The binder covered a surface of a bifunctional nuclease family protein from Bacillota made up of several β-strands, the end of a neighbouring helix and the surrounding loops, including the C-terminal tail. All structures and binding changes described here were computed, and none was confirmed by measurement.

Target sequence: MVQVTIERVGLDSTTDQGVIILADLSKTTIIPIWVRTLEASAIALPLQGVVPPRPLTHDLLLEVIKKLGAKVVMVLIRELKDEVFYASLVLDVDGEREEIDCRPSDAMALALRAEAPIYVADSVIMEAGIPAEDSQIQ

Starting antibody Fv: VH: QVQLQQWGAGLLKPSETLSLTCAVYGGTLFLSYWSWIRQPPGKGLEWIGEISIGGRTSYNPSLKSRVTMSVDTSKNQFSLKVSSVTAADTAVYFCARDLDGLGGLEVWGKGTTVTVSS VL: QSVLTQPPSASGTPGQRVSISCSGSSSNSGFWFVWWYQQLPGTAPKLLIFFNSKRPSGVPDRFSGSKSGTSASLAISGLRSEDEADYYCAASESGLSTVVFGTGTKVTVL

Modelled complex:
Amino acid sequence: MVQVTIERVGLDSTTDQGVIILADLSKTTIIPIWVRTLEASAIALPLQGVVPPRPLTHDLLLEVIKKLGAKVVMVLIRELKDEVFYASLVLDVDGEREEIDCRPSDAMALALRAEAPIYVADSVIMEAGIPAEDSQIQ
Amino acid sequence: QVQLQQWGAGLLKPSETLSLTCAVYGGTLFLSYWSWIRQPPGKGLEWIGEISIGGRTSYNPSLKSRVTMSVDTSKNQFSLKVSSVTAADTAVYFCARDLDGLGGLEVWGKGTTVTVSS
Amino acid sequence: QSVLTQPPSASGTPGQRVSISCSGSSSNSGFWFVWWYQQLPGTAPKLLIFFNSKRPSGVPDRFSGSKSGTSASLAISGLRSEDEADYYCAASESGLSTVVFGTGTKVTVL
């Protein structure tokens, strides 16, 4: 698996969806992920420097995790299947790792707030990654 | 469909501050980045910088020391200031919507001609 | 700092195919995506190609884009008199925080 950062969140002009641009740490490969606009907005707020006056759903979710004595260890975009991305939220609960299936958008929104690392599985990079040295021609 | 209307003073003297405003119609400032681009007479395009709705900016390194961008969310507007102008700042200035956040400028304003002279 | 170099001009007769190159001078910049813009005389630029090869709605399929490494190309097939314009490539720097335009190509239809 490869560690990534969320570089940008924007819109795709052809689909009117949100697009999340992930890059590896050396910025030699990017992984674009299309999500619904509402899902993209939860990621966009911290990236665009927006501080809401009240905690939103993902802020509350992180606080609940912390209050229950758990810690966000990492998130993993683990699989691309039938054009759908699957993600795992990995928690530490009393010294044990717990893995929770979730949408990539929720995993990334939570990872940003928790300052947890984001990983992408090698199989997902092979299938959806775009290296800087090559273009994808359709 | 998003449309951009831009305005500002078109005639400046050296050392003055260029100030331009761009209004966004048919959409919001959210989920996009908002850019300024200029084109000197008979020359190519030069990217000046971009701003997000939360005020995060990125500027062309060659202009960074003189450029300030701002956002007014209540008016759905974003603005450019370029300080200490010279004749080299004479250009048509465009505002644009950066839809993908990577330089996909899919909507452009019509341009504002700015002339710096004595 | 990075420069995207284009030929200053290209020409063709109606119906021909014209290609415009866009070359980066720094492989460390990581030009993953190239955009292309058409600028008709006296107008603002128009987005023609995004993400190397995708066309926005309303752009004819006779416009096509490709990229290999630090080099990209715009092709205009079935050239028409209305295609006489300036064409610019653009890309983000490897940090994805700045945008660089190409030097521009004037296409003339003979």

Binder residues are marked HC (heavy chain) or LC (light chain) and numbered sequentially along each chain; unmarked residues belong to the target. Initially, HC Phe30 lay against the target helix, HC Glu50 formed a salt bridge with Arg8, and LC Trp32 rested between the Lys27 loop and the tail. Each mutant was made from, and compared with, the working design, meaning the best variant up to that point.

With LC W32Y and LC K54M, the modelled complex seemed more loosely bound, and the starting design was retained. LC Trp32 had contacted Lys27, Thr28, Ile30, Pro131 and Ala132, whereas LC Lys54 had only grazed Asp12 and Trp34. The mutant could not be placed reliably. A smaller ring may have covered that patch less well, but the substitutions were not separated.

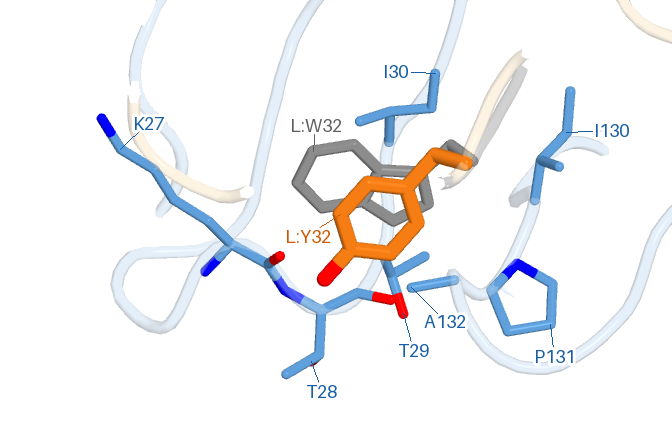
LC W32Y laid onto the earlier pose, with the old side chain gray, the new one orange and target residues, including Lys27, Ile30 and Ala132, blue. The close-ups each come from a single predicted structure, whose polar contacts are dashed; a bond that most other predictions lack is treated as absent in the text.

The summary for LC G30R was a predicted improvement, and it entered the working design. Glycine had scarcely reached Ala132, whereas arginine packed against it, probably through the aliphatic part of its long side chain. HC Phe30 also gained contact with Gln48.

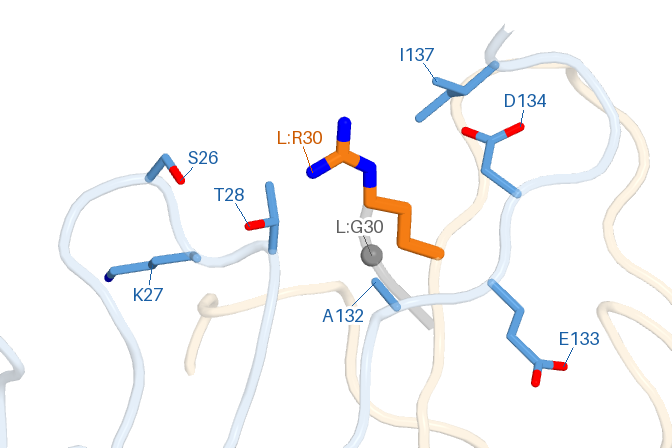
LC G30R with target Ser26, Lys27, Thr28 and Ala132.

With HC R56K and HC D100F, the binder was predicted to bind more avidly, and both were carried forward. Lysine preserved arginine's hydrogen bond to the Pro46 backbone and its packing on Gln48 and Gly49, and also engaged Leu47. Phenylalanine replaced a marginally involved aspartate and lay against Leu11, Asp12 and Val19, plausibly suiting this partly hydrophobic, acidic patch. HC Tyr33 and LC Arg30 gained hydrogen bonds to the target backbone, although some packing was lost elsewhere. Neither substitution could be credited alone.

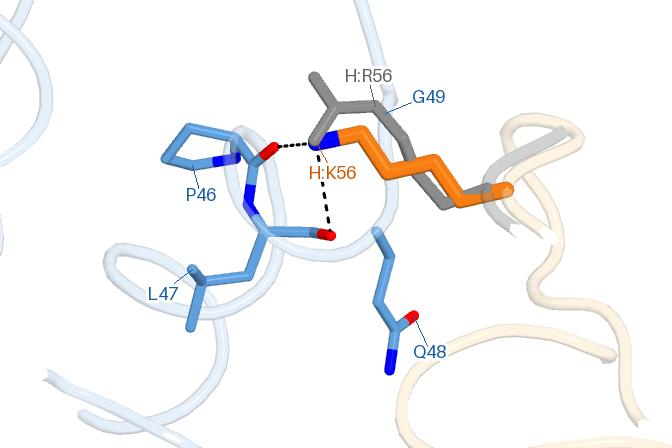
HC R56K with target Pro46, Leu47, Gln48 and Gly49.

With LC L96R, the computed complex seemed about as tightly bound, so leucine stayed. It had packed on Glu7 and hydrogen-bonded to Arg8 through its backbone, while arginine found no stable partner. LC Trp32 picked up Glu7, but the contacts did not clearly explain why the losses were tolerated.

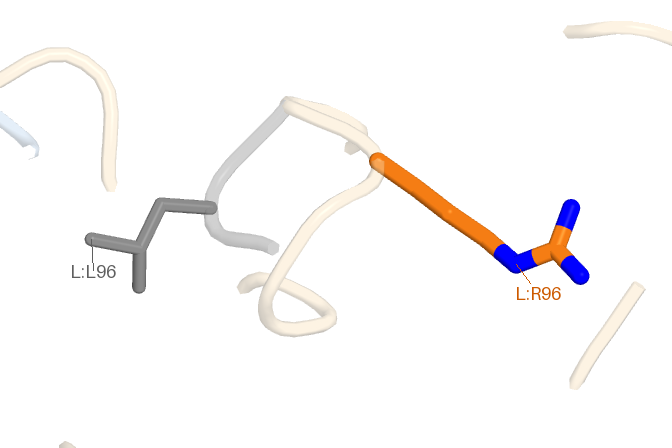
LC L96R, with the earlier binder laid onto the new pose and no target residue close enough to draw.

LC S97M amounted to a neutral change in the predictions and was not kept. Serine and methionine both merely brushed Arg8, suggesting that the longer side chain had little surface to bury.

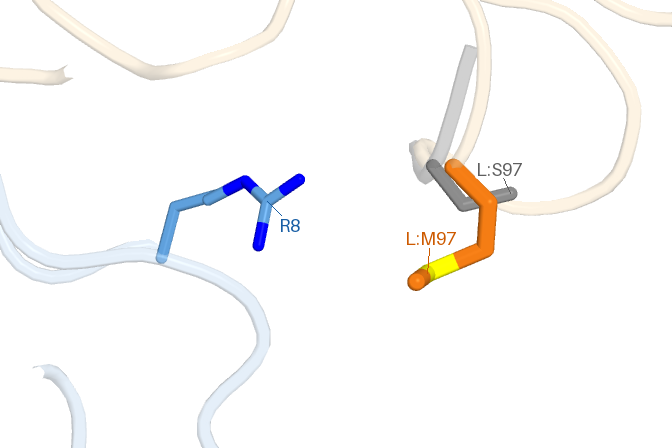
LC S97M with target Arg8.

With HC I53L, the binder was expected to bind much as before, and the working design stood. Isoleucine had lain at the fringe of Gln48 and Val50. Leucine packed against Val50, but hydrogen bonds from HC Leu31 to Gln48 and from HC Tyr33 to Val9 disappeared, perhaps cancelling the gain.

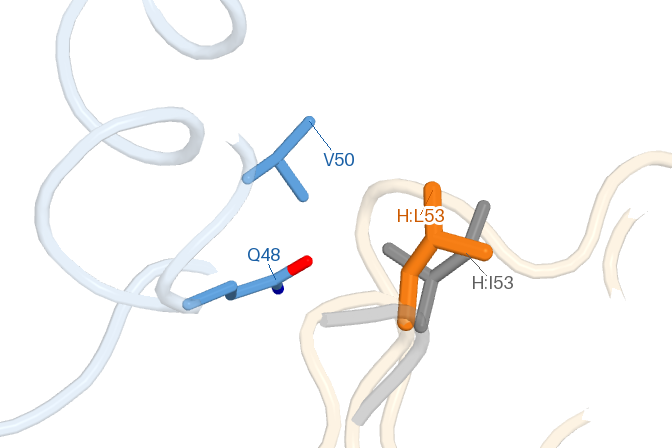
HC I53L with target Gln48 and Val50.

With HC S32E, LC S53N and LC L96F, the modelled complex seemed far more tightly bound, and this mutant became the working design. HC Ser32 had only skimmed Gln48, whereas glutamate packed on Leu11 and hydrogen-bonded to the backbone and side chain of Ser13, despite the like charge of nearby Asp12. LC Phe96 kept the backbone hydrogen bond to Arg8 and exchanged packing on Glu7 for Arg8 and Ile21. Neither residue at LC position 53 made lasting contact. HC Leu31 also took over Ser41 and Ala44 from HC Phe30. Anchoring at Ser13 and aromatic packing may both have contributed.

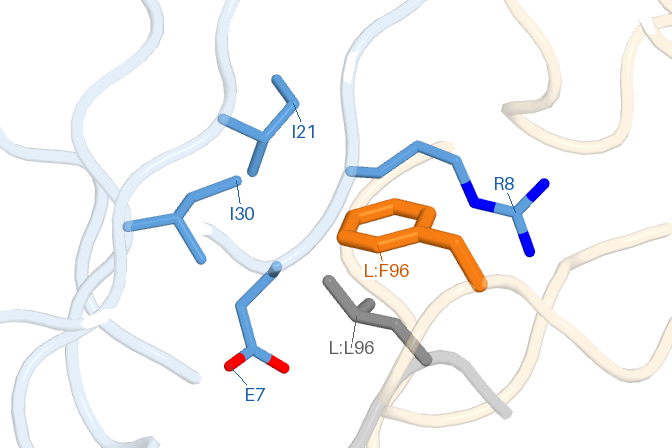
LC L96F with target Glu7, Arg8, Ile21 and Ile30.

The summary for LC S26T was a neutral change in predicted binding, and serine remained. Its faint contact with Ser135 and Gln136 was absent with threonine and had presumably contributed little.

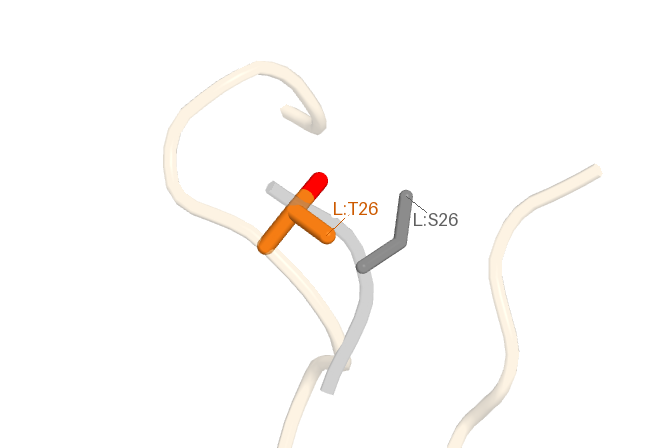
LC S26T, with no target residue near enough to be shown.

With HC E32Y, LC W32Y and LC F96L, the binder was predicted to bind far less avidly, and the mutant was set aside. HC Tyr32 still touched Leu11 but lacked the hydrogen bonds to Ser13. LC Tyr32 bonded to the Lys27 backbone but gave up contacts including Ile130 and Pro131, and LC Leu96 left Ile21 for Glu7. A salt bridge between HC Arg97 and Asp12 also vanished, so the cost may have been spread across both chains.

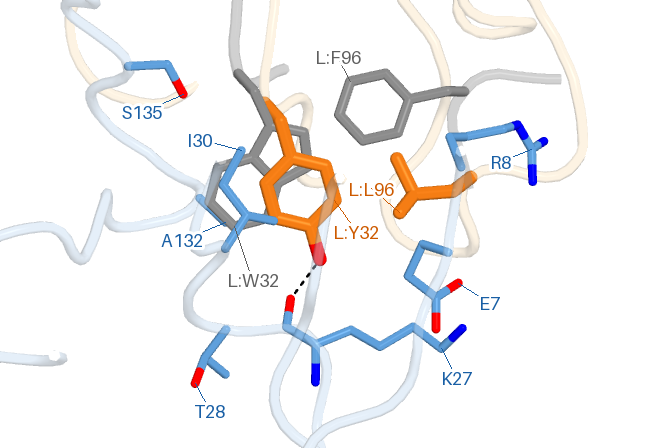
LC W32Y and LC F96L with target Glu7, Arg8, Lys27, Ile30 and Ala132.

With HC E32I, HC G54Y and LC S97E, the computed complex seemed much more loosely bound, and none was retained. Isoleucine, whose side chain cannot form hydrogen bonds, hardly reached glutamate's partners Leu11 and Ser13. HC Tyr54 packed on Leu45, Gln48 and Val50, where glycine had made little contact, but HC Leu31 and HC Ser52 lost interactions with that helix. LC Glu97, like serine, only grazed Arg8. The added packing apparently failed to offset the losses.

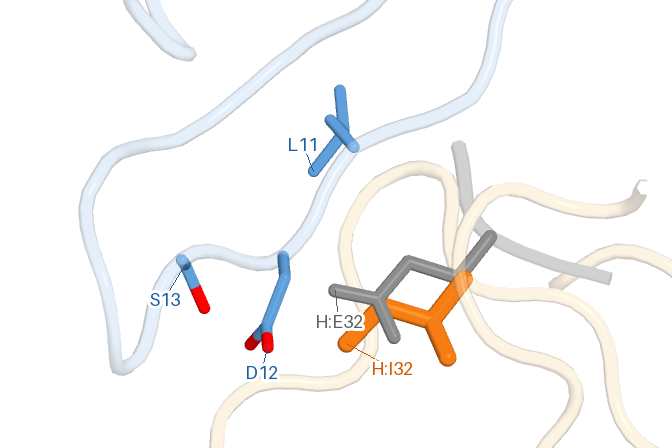
HC E32I with target Leu11, Asp12 and Ser13.

HC L99E with LC R30G was a predicted setback, leaving the working design unchanged. HC Glu99 kept leucine's contact with Asp12 and added a backbone hydrogen bond with Leu11, but brought negative charges together. LC Gly30 lost arginine's packing on Ala132 and its bond to the Lys27 backbone. Because this reversed a substitution that had been favorable alone, it probably contributed, and repulsion may have added to the cost.

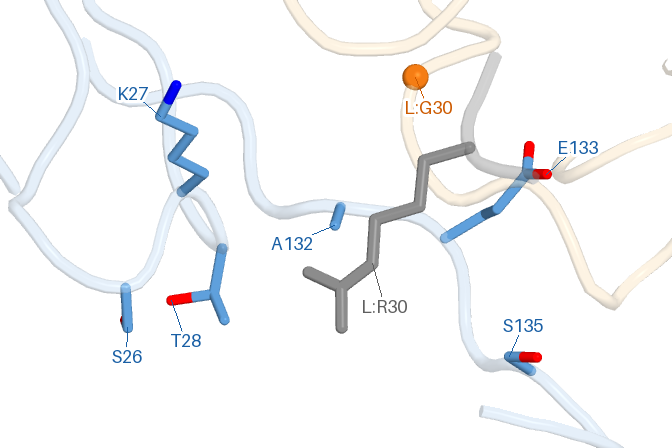
LC R30G with target Lys27, Thr28, Ala132 and Glu133.

With HC E32Y, HC S52N and HC F100Y, the binder was expected to bind much less avidly, and the mutant was dropped. HC Tyr32 again kept Leu11 without bonding to Ser13, and HC Asn52 largely lost serine's contact with Gln48. HC Phe100 had spanned Gly10, Leu11, Asp12, Gln17, Val19 and Trp34, whereas tyrosine retained only Gly10 and Val19. Its hydroxyl may have fitted poorly, but the whole pose shifted, obscuring individual effects.

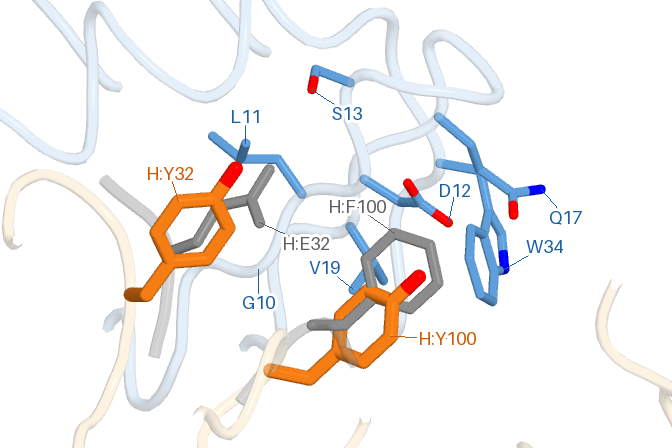
HC F100Y and HC E32Y with target Gly10, Leu11, Ser13, Val19 and Trp34.

With HC T28D, HC E32R and LC N28F, the modelled complex seemed far more loosely bound, and none was adopted. HC Asp28 and LC Phe28 lost what had been marginal contacts with Ser13 and Ser135, respectively. HC Arg32 still packed on Leu11 and bonded to Ser13, but no longer to its backbone. The HC Arg97 salt bridge and some HC Phe100 packing were also lost. Arginine, a hydrogen-bond donor, probably could not stand in for an accepting carboxylate.

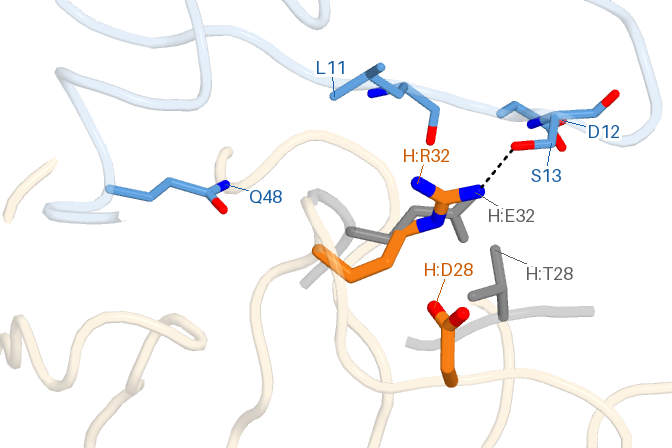
HC E32R and HC T28D with target Leu11, Asp12, Ser13 and Gln48.

The summary for HC E32S with HC G54A was a large predicted setback, and both were discarded. Serine lost the hold on Leu11 and Ser13 and only brushed Gln48. Alanine reached Gly49, unlike glycine, while HC Ser52 and HC Lys56 lost their packing on Gln48. Serine was probably too short to reach Ser13, although the added methyl group may also have disturbed its own loop.

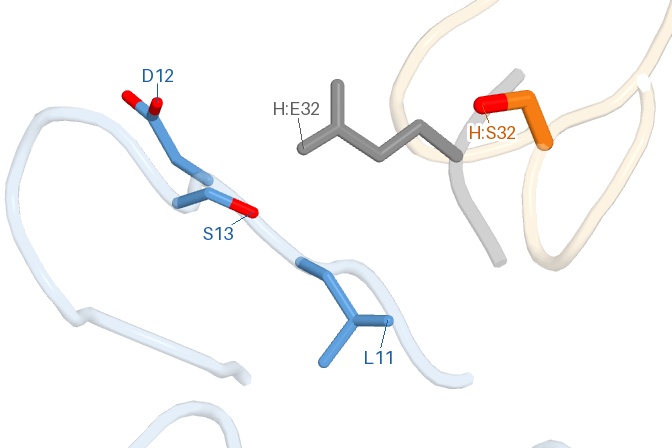
HC E32S with target Leu11, Asp12 and Ser13.

With HC I53Y, the binder was predicted to bind more avidly, and the substitution joined the working design. Where isoleucine had made only glancing contact, tyrosine packed on Val50, and the backbones of HC Tyr53 and HC Gly54 hydrogen-bonded to Gln48. Since leucine had reached Val50 without benefit, the gain may have come from combining that packing with hydrogen bonding.

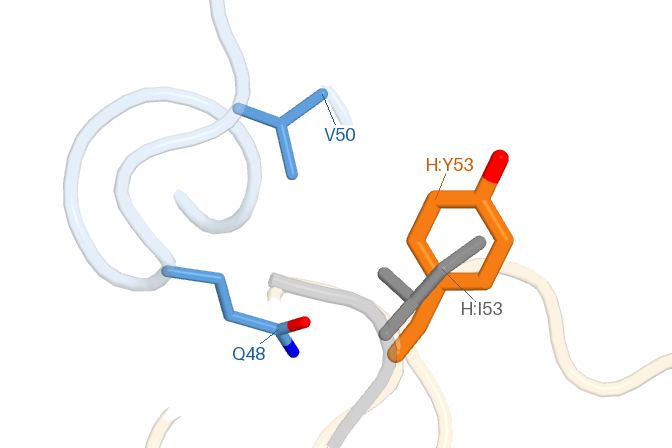
HC I53Y with target Gln48 and Val50.

With HC E32S and LC W32N, the computed complex seemed far more loosely bound, and neither was kept. Serine lost glutamate's contacts and formed no stable replacements. Asparagine bonded to the Lys27 backbone and touched Thr28 and Ala132, but lacked tryptophan's packing on Ile30 and Ile130. The pose moved and HC Leu31 lost its packing on the helix, possibly because anchors in both chains were removed together.

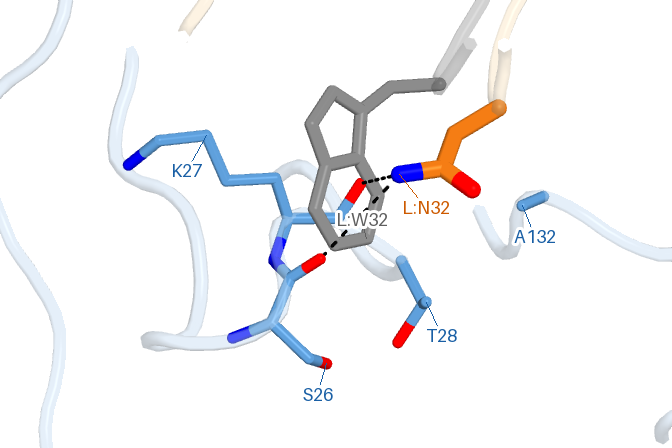
LC W32N with target Ser26, Lys27, Thr28 and Ala132, the earlier binder being laid onto the new pose.

The best design overall carried HC S32E, I53Y, R56K and D100F together with LC G30R, S53N and L96F. It ranked far above the start in predicted binding, and its interface was modelled with confidence.

Final design: VH: QVQLQQWGAGLLKPSETLSLTCAVYGGTLFLEYWSWIRQPPGKGLEWIGEISYGGKTSYNPSLKSRVTMSVDTSKNQFSLKVSSVTAADTAVYFCARDLFGLGGLEVWGKGTTVTVSS VL: QSVLTQPPSASGTPGQRVSISCSGSSSNSRFWFVWWYQQLPGTAPKLLIFFNNKRPSGVPDRFSGSKSGTSASLAISGLRSEDEADYYCAASESGFSTVVFGTGTKVTVL

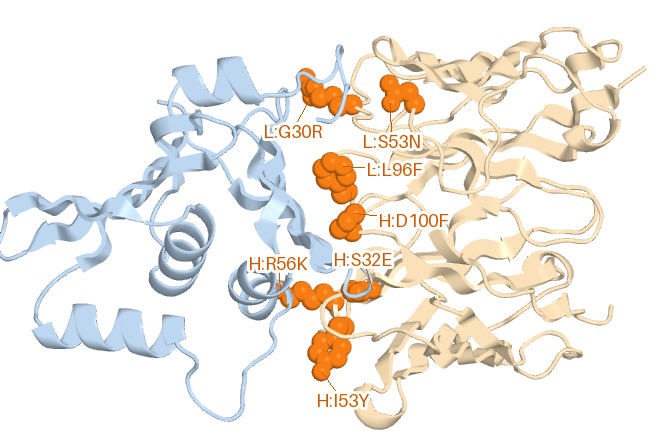
The final complex, with the target pale blue, the binder pale orange and side chains that differ from the start shown as orange spheres.

Overall, the predictions favored hydrogen bonding to the Ser13 loop surrounded by aromatic packing. Glutamate at HC position 32 supplied that bonding: every mutant replacing it with serine, isoleucine, tyrosine or arginine fared far worse, although each carried other substitutions. The preferred designs placed HC Phe100 over Leu11 and Val19, LC Phe96 against Arg8 and Ile21, and LC Trp32 across Ile30 and Ile130, likewise on evidence from combined substitutions. Single substitutions supported a long arginine at LC position 30 beside Ala132 and a tyrosine at HC position 53 beside Val50. Hydrophobic HC Leu31 on the helix and the salt bridges from HC Glu50 to Arg8 and HC Arg97 to Asp12 also formed part of the modelled interface, but those residues were never varied. The predictions disfavored mutants that removed HC Glu32, shrank LC Trp32, enlarged HC Gly54 or put an acid at HC position 99 near Asp12, and they showed no benefit from changes at the peripheral LC positions 26 and 97.